Designing a minibinder against a ricin B lectin domain protein

The target is a bacterial ricin B lectin domain-containing protein.

Target sequence: MDPRTDSSRVRIKNIKSGKYLSVQGDYSNWLNDDASLTIREWLNLSPLKSPQVWRILQKSDNSWIMLNQNSCLLASIRARSQANDAIAIQYHIQNVSEEFQHWNFELLENGNFLIKNVHSHKYIGPQCRSTENDHYCIQWDSQILEDSYQEWTFEKI

Starting binder sequence: MIDYEKVKVFKSKDGEIIVAFYGDLRLVIKEKDGDFKYYIPDDEIEEEDLPDDLKELKEIAKEKVKK

Predicted complex (target, then binder):
């Protein structure tokens, strides 16, 4: 489905791996500030407790935040980095230089989306194009023509 | 009873989104065109339906952002 509707509640599926955008580890880490985002197999958990449930909220400038529903933390890029291979994290909402927590969704002709960071203009995908469970997500320059590792679908809850 | 000093409140630059934390208790407040929407870890919720602890967190968050 198209996530560009305010307050969409979704799971975010990586095309290459078939795994979902999640928070690393287990319940002891899923509420933590600065916890890394990963790709992870479907967790058979209630949506109320799942680190794989995101709320897509529109900002007034038409960019988006991806709010982790379980933690109320935002998908962000560690250290506000603009570098390739910078780690995606969840982090509390910021009131200065906040574009590292803002995203745009770019629809491709094949129906998949790219998730672009407003600050860096880079795209989210699993590090090293991994398909391994609970593997880190990072930002990198566009590589759309390779293996779809930067491509995502949104599943409405 | 919420301990006011332990509540952490954060907001976006434009004040449009406010997030309040009290341990594992969490509340998101989004303002648009004078309307307020409230989100808890389970779902969007109406203000009148907030449990008493979240109503208290809401009031503390709104007070702290005015400072």
């Amino acid at each position: 489905m198209d996530p560009r509707t305010d307050s969409s509640r979704v799971r975010i599926k990586n095309i290459k791996s078939g795994k979902y955008l999640s928070v690393q580890g287990d319940y002891s880490n899923w509420l933590n500030d600065d916890a890394s985002l990963t790709i992870r197999e479907w967790l058979n958990l209630s949506p109320l407790k799942s680190p794989q449930v995101w709320r897509i909220l529109q900002k007034s400038d038409n960019s988006w935040i991806m709010l982790n529903q379980n933690s109320c933390l935002l998908a962000s890029i560690r250290a506000r980095s603009q570098a390739n291979d910078a780690i995606a994290i969840q982090y509390h909402i910021q009131n200065v230089s906040e574009e590292f927590q803002h995203w745009n969704f770019e629809l491709l002709e094949n129906g998949n989306f790219l998730i672009k960071n407003v600050h860096s203009h880079k795209y989210i995908g699993p590090q090293c194009r991994s398909t391994e469970n609970d593997h880190y997500c990072i930002q990198w320059d566009s590589q759309i023509l390779e293996d779809s590792y930067q491509e995502w679908t949104f599943e409405k809850i | 009873m919420i301990d006011y000093e332990k509540v952490k409140v954060f907001k976006s630059k434009d004040g449009e989104i406010i997030v309040a934390f009290y341990g594992d208790l969490r509340l998101v407040i989004k303002e648009k065109d004078g309307d307020f929407k409230y989100y808890i870890p389970d779902d969007e919720i109406e203000e009148e339906d907030l449990p008493d602890d979240l109503k208290e967190l809401k009031e503390i968050a709104k007070e702290k952002v005015k400072k």

Every structure and outcome described here is a computed prediction, not a measurement.

Problem 1. What happens on mutating the binder's lysine 11 to alanine, in its first strand?

Solution. The mutant scores above the starting design and becomes the current lead. Lys11 makes a backbone hydrogen bond with target Asn95, whereas Ala11 only grazes target Ile93, Gln94 and Asn95. Binder Arg26 also loses contacts with target Leu31 and Ser71. These losses do not explain the gain.

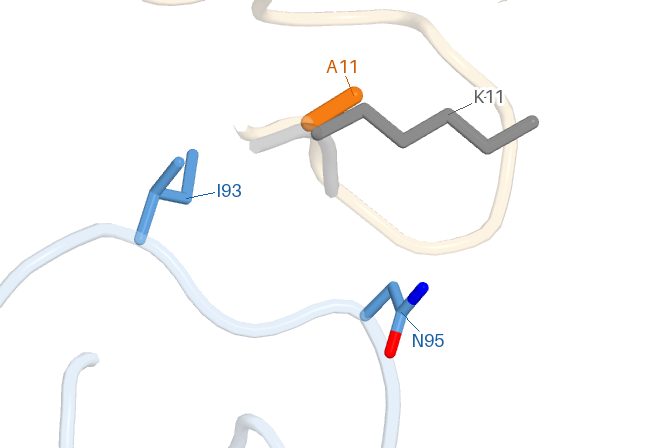
Lysine 11 to alanine, with the old side chain in gray, the new one in orange, and target Ile93 and Asn95 in blue. In every panel, a dashed line is a polar contact in that particular model; a bond that most other predictions lack is treated as absent in the text.

Problem 2. With Ala11 in place, how does mutating glutamate 16 to tyrosine, in a binder loop, fare?

Solution. It scores far below the current lead. Glu16 forms a salt bridge with target Lys59 and hydrogen bonds with target Ser60. Tyr16 finds no lasting partner, and the binder shifts position. The bulky, neutral ring probably cannot replace the carboxylate as an anchor.

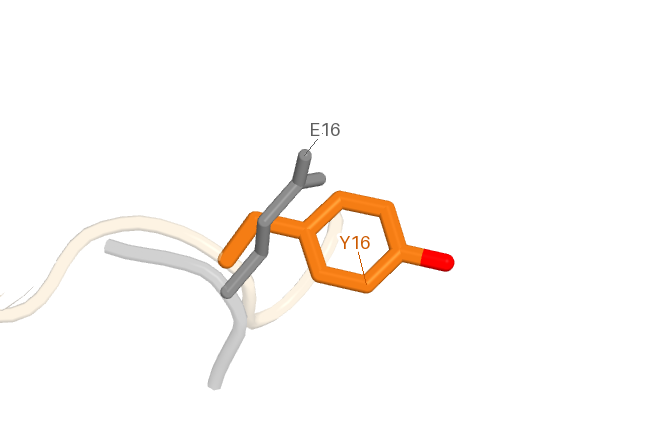
Glutamate 16 to tyrosine, with the old binder overlaid on the new pose.

Problem 3. In the same loop, what comes of mutating lysine 13 to glutamate?

Solution. The charge reversal scores below the current lead. Lys13 rests against target Asn95, and its backbone bonds to target Glu98. Glu13 keeps the Asn95 contact and adds target Val96 and Ser97, but loses the Glu98 bond. Repulsion from that nearby acid may outweigh the added contacts.

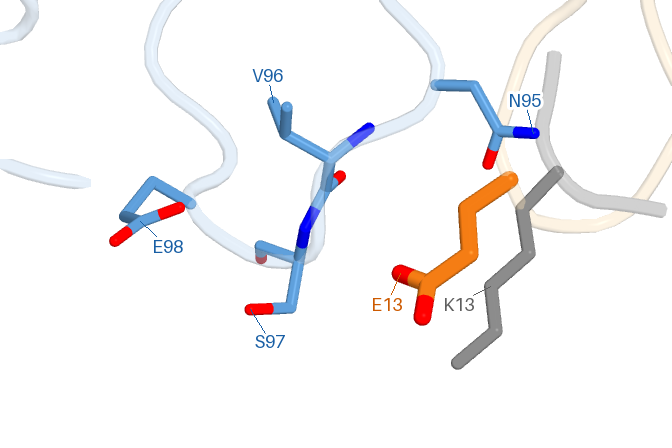
Lysine 13 to glutamate, beside target Asn95, Val96, Ser97 and Glu98.

Problem 4. How does the binder respond to mutating isoleucine 40 to glutamate, in its fourth strand?

Solution. This trial scores far below the current lead. Ile40 only brushes target Arg55, yet with Glu40 the binder can no longer be placed reliably. Isoleucine favors strands and hydrophobic cores, so it may be supporting the binder's own fold.

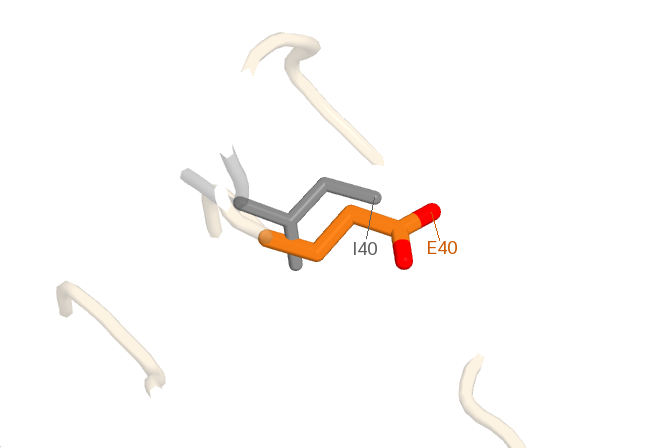
Isoleucine 40 to glutamate, with no target residue near enough to show.

Problem 5. What is the effect of mutating the binder's glutamate 16 to asparagine?

Solution. The result falls far below the current lead. Asn16 hydrogen bonds to target Lys59, but the salt bridge and the bonds to target Ser60 disappear. Binder Phe21 and Val28 lose hydrophobic contacts too. Together with the tyrosine result, this suggests that position 16 needs a negative charge.

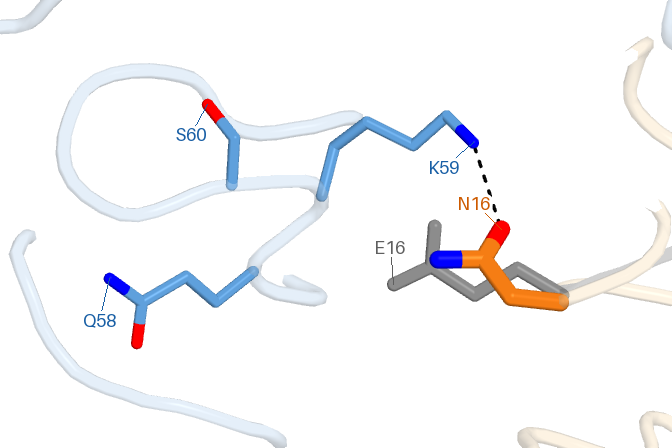
Glutamate 16 to asparagine, near target Gln58, Lys59 and Ser60.

Problem 6. In the loop after the binder's fourth strand, what does mutating aspartate 42 to leucine do?

Solution. It puts the design far below the current lead. Both residues touch target Leu48 and bond through their backbone to target Arg9, so the contacts offer no explanation. Aspartate may simply suit the loop's shape or exposure to water better.

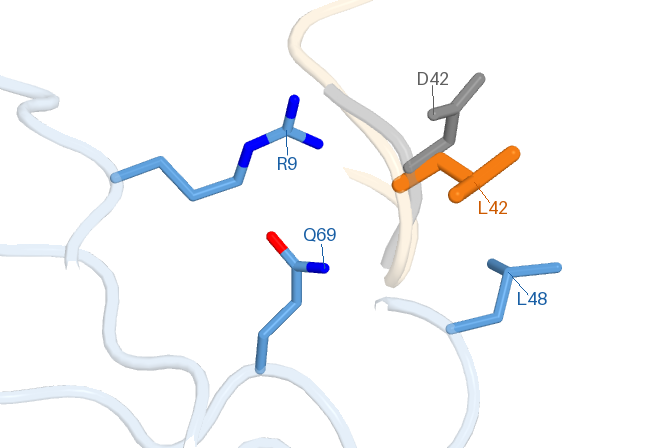
Aspartate 42 to leucine, with target Arg9, Leu48 and Gln69.

Problem 7. What follows from mutating isoleucine 18 to leucine, in the binder's second strand?

Solution. The mutant scores below the current lead. Neither residue makes consistent contact with the target, so the cause is probably internal. Isoleucine branches closer to the backbone, which generally suits a strand better.

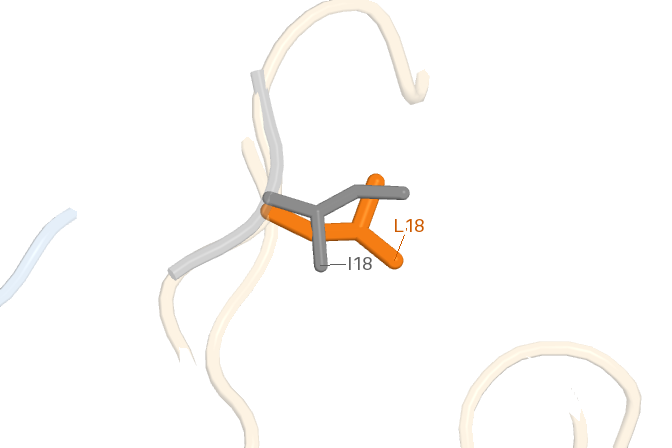
Isoleucine 18 to leucine, with no target residue within drawing range.

Problem 8. How does mutating lysine 30 to phenylalanine, in the binder's third strand, turn out?

Solution. This design scores above the current lead and replaces it. Lys30 forms a salt bridge with target Asp6 and bonds to the backbone of target Gln58. Phe30 instead lies against target Leu57 and Lys59. Elsewhere, binder Lys13 exchanges its bond to target Glu98 for contact with Val96 and Ser97, and binder Phe21 trades target Cys72 for His92. Covering a leucine and a lysine's hydrocarbon stem with a ring is plausibly worth more than polar links that compete with water.

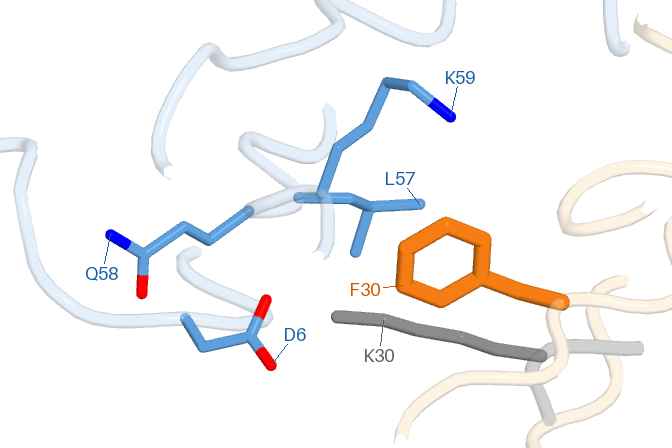
Lysine 30 to phenylalanine, among target Asp6, Leu57, Gln58 and Lys59.

Problem 9. The current lead now carries Ala11 and Phe30. What does mutating lysine 32 to isoleucine, also in the third strand, bring?

Solution. It scores about level with the current lead and is not kept. Lys32 touches target Gln58 and Lys59 and bonds to the Gln58 backbone, while Ile32 sits against target Lys59 and Ser60. The hydrogen bond appears dispensable, or the new packing offsets its loss.

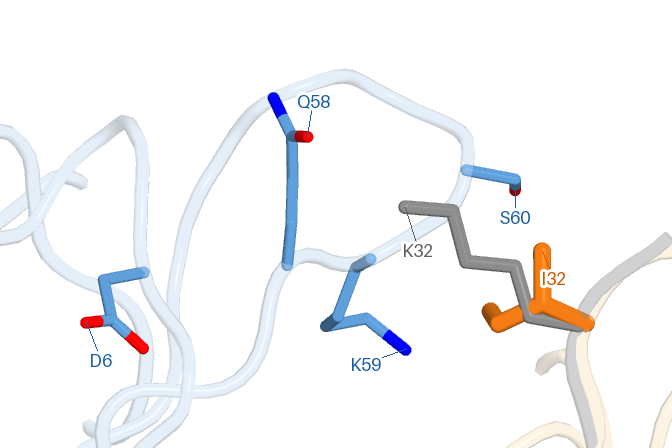
Lysine 32 to isoleucine, with target Asp6, Gln58, Lys59 and Ser60.

Problem 10. What results from mutating proline 41 to threonine, just past the binder's fourth strand?

Solution. The design drops far below the current lead. Pro41 nestles against target Cys72, whereas Thr41 only skims target Leu48 and Gln69. Binder Phe30 also loses target Leu57, and binder Lys13 loses target Val96 and Ser97. Such scattered changes suggest that the rigid proline helps seat the whole binder.

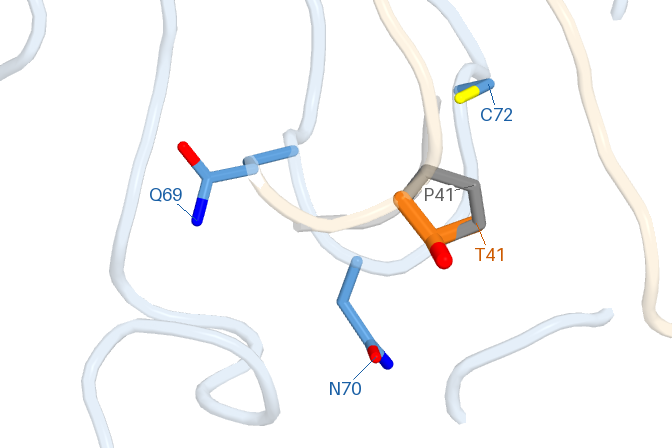
Proline 41 to threonine, near target Gln69, Asn70 and Cys72.

Problem 11. How does mutating the binder's proline 41 to lysine compare with the current lead?

Solution. It scores far below it. The Lys41 backbone bonds to target Gln69, but the contact with target Cys72 goes, as does the backbone bond that binder Ala11 makes with target Asn95 in the current lead. New polar contacts apparently cannot make up for the ring.

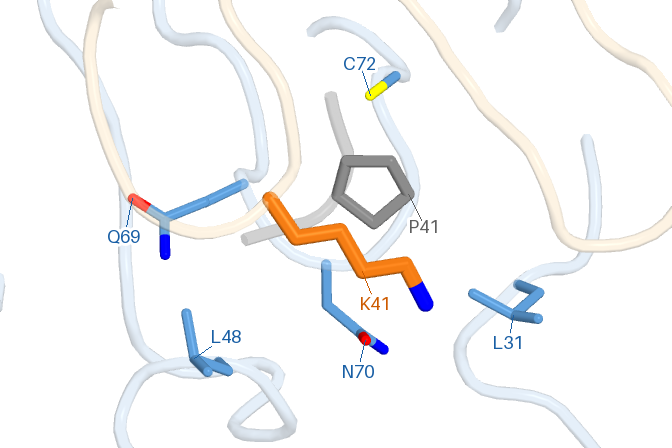
Proline 41 to lysine, with target Leu31, Leu48, Gln69, Asn70 and Cys72.

Problem 12. In the binder's fourth strand, what is the outcome of mutating tyrosine 39 to tryptophan?

Solution. This trial scores below the current lead. Tyr39 lies across target Arg55, Leu57 and Leu67. Trp39 misses Leu67, and binder Ala11 loses its bond to target Asn95. The larger ring probably fits this patch less well.

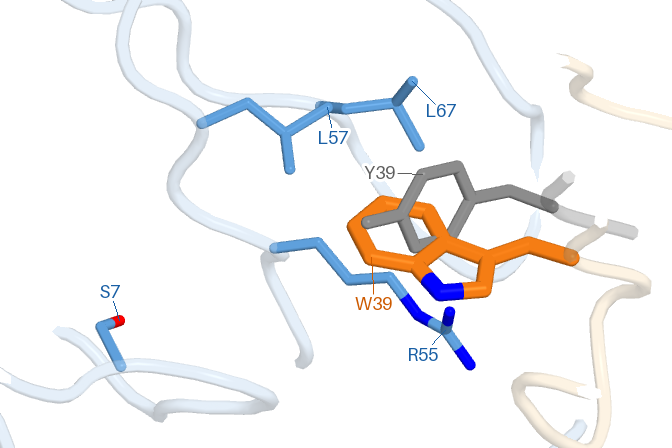
Tyrosine 39 to tryptophan, beside target Ser7, Arg55, Leu57 and Leu67.

Problem 13. Where does mutating the binder's glutamate 16 to aspartate leave the design?

Solution. It scores on a par with the current lead, and Glu16 stays. Asp16 retains the salt bridge with target Lys59 but gives up target Ser60, which now bonds to binder Asp33. With both acids tolerated and both neutral replacements costly, charge seems more important here than length.

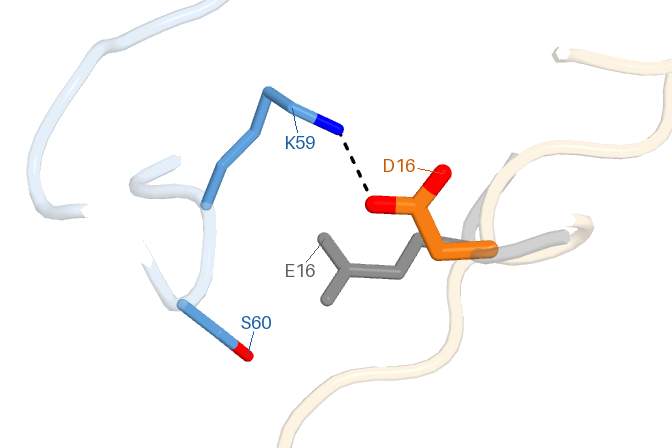
Glutamate 16 to aspartate, with target Lys59 and Ser60.

Problem 14. What happens on mutating phenylalanine 10 to leucine, in the binder's first strand?

Solution. The mutant lands far below the current lead. Phe10 contacts target His92 and Ile93, but Leu10 reaches only His92, and neighboring binder Ala11 loses its bond to target Asn95. The broad ring likely holds this strand against the target in a way leucine cannot.

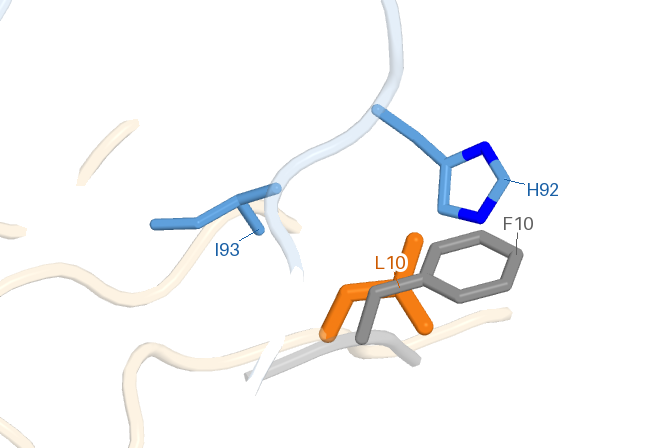
Phenylalanine 10 to leucine, next to target His92 and Ile93.

Problem 15. How does mutating the binder's tyrosine 39 to phenylalanine fare?

Solution. It roughly ties with the current lead, which keeps Tyr39. Phe39 preserves the contacts with target Arg55, Leu57 and Leu67. Set beside the tryptophan trial, this suggests that ring size matters and the hydroxyl adds little.

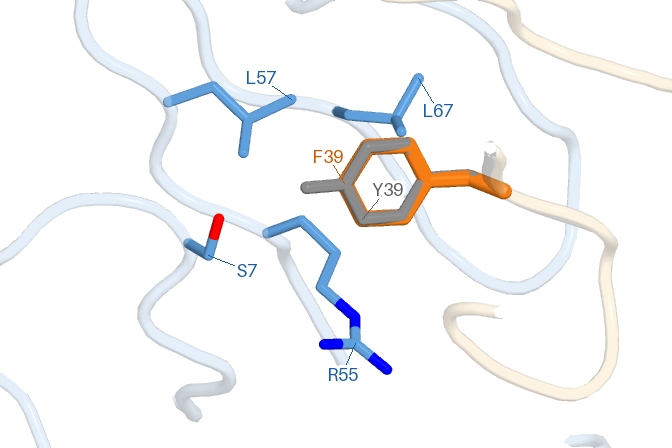
Tyrosine 39 to phenylalanine, with target Ser7, Arg55, Leu57 and Leu67.

Problem 16. What does mutating proline 41 to asparagine do to the binder?

Solution. The design scores far below the current lead. Asn41 loses target Cys72 and makes only glancing contact with target Leu48 and Gln69. Every replacement tried here is both more polar and more flexible than proline, so lost packing and lost rigidity cannot be told apart.

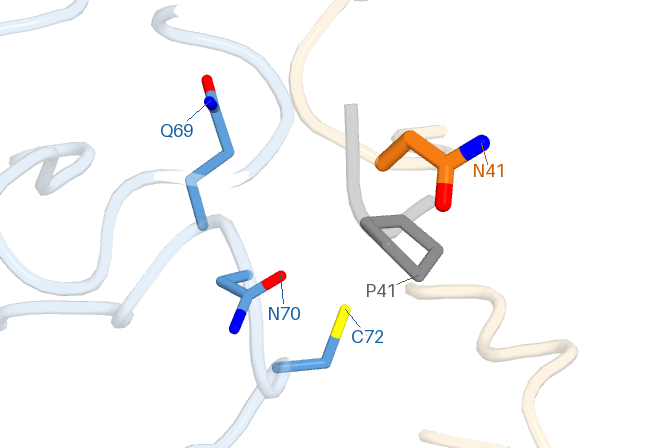
Proline 41 to asparagine, beside target Gln69, Asn70 and Cys72.

Problem 17. Further along that loop, what comes of mutating glutamate 44 to leucine?

Solution. It comes in far below the current lead. Binder Glu44 forms a salt bridge with target Arg55, which Leu44 hardly reaches. The charge pair probably helps fasten the loop to the target.

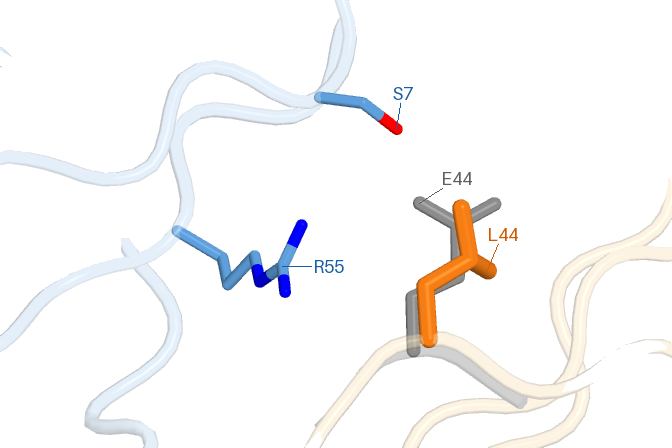
Glutamate 44 to leucine, near target Ser7 and Arg55.

Problem 18. What is the effect of mutating valine 28 to tryptophan, in the binder's third strand?

Solution. This mutant scores far below the current lead. Val28 touches target Cys72, and Trp28 adds target Leu67 and Leu74. However, binder Ala11 and Lys13 lose contacts along target Asn95, Val96 and Ser97. The bulky ring may act as a wedge, gaining contact locally while loosening another part of the interface.

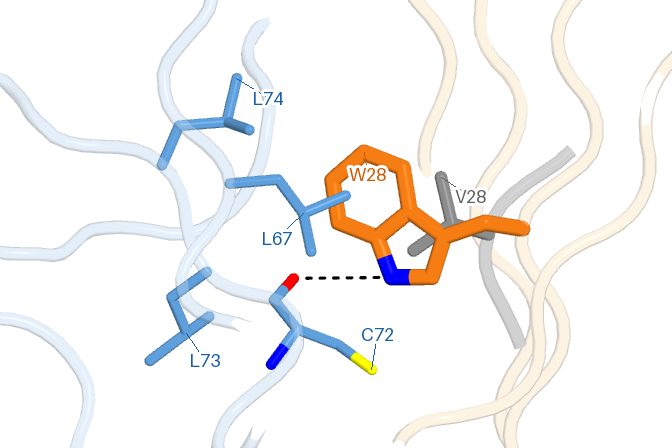
Valine 28 to tryptophan, among target Leu67, Cys72, Leu73 and Leu74.

Problem 19. How does mutating aspartate 43 to alanine, in the loop after the binder's fourth strand, turn out?

Solution. It scores about even with the current lead and is not adopted. Asp43 forms a salt bridge with target Arg55, while Ala43 makes only faint contact. This bridge seems expendable, perhaps because binder Glu44 can pair with the same arginine.

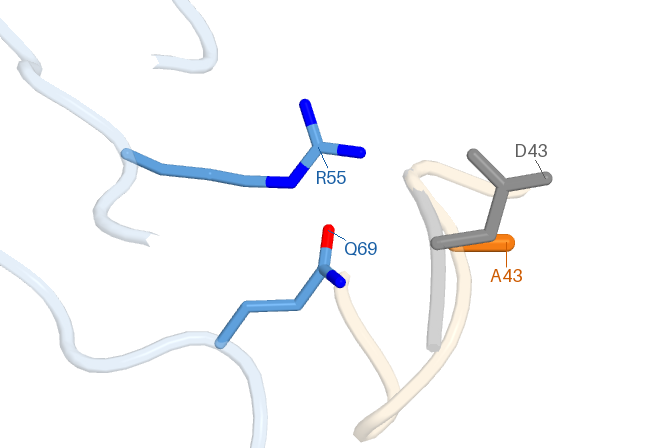
Aspartate 43 to alanine, with target Arg55 and Gln69.

The best design overall combines lysine 11 to alanine with lysine 30 to phenylalanine. It scores far above the start, and its interface is predicted with confidence.

Final binder sequence: MIDYEKVKVFASKDGEIIVAFYGDLRLVIFEKDGDFKYYIPDDEIEEEDLPDDLKELKEIAKEKVKK

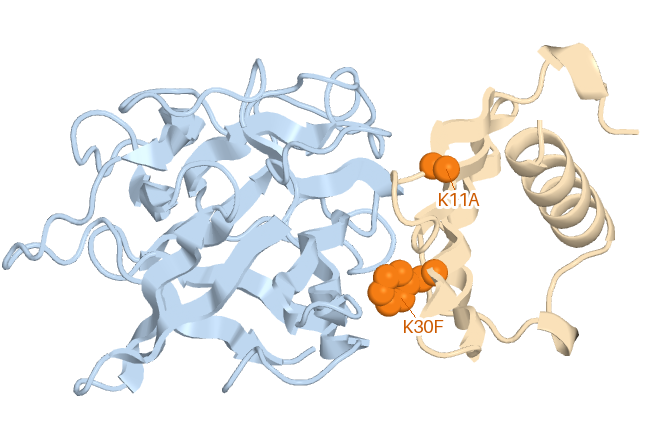
The final complex, with the target in pale blue, the binder in pale orange, and the side chains that differ from the start as orange spheres.

Against this target, the predictions favor strands that present hydrophobic side chains of closely fitting size. That means phenylalanine at binder position 10 for target His92 and Ile93, phenylalanine at 30 for target Leu57 and Lys59, and tyrosine or phenylalanine at 39 for target Arg55, Leu57 and Leu67. A compact valine at binder position 28 and a proline at 41 suit target Cys72.

In the binder's loops, the predictions favor either acid at 16 for target Lys59, and glutamate at 44 for target Arg55. In its first strand they prefer alanine to lysine at 11, for reasons the contacts leave open. Binder positions 32 and 43 tolerate the mutations tried, so a modelled polar contact is not always an important one.

The binder changes to avoid are tryptophan at 28 or 39, leucine at 10, an acid at 13, loss of the acid at 16, 42 or 44, and replacement of Pro41. The predictions also favor keeping binder Ile18 and Ile40, which make little or no contact with the target but may support the fold that presents the interface.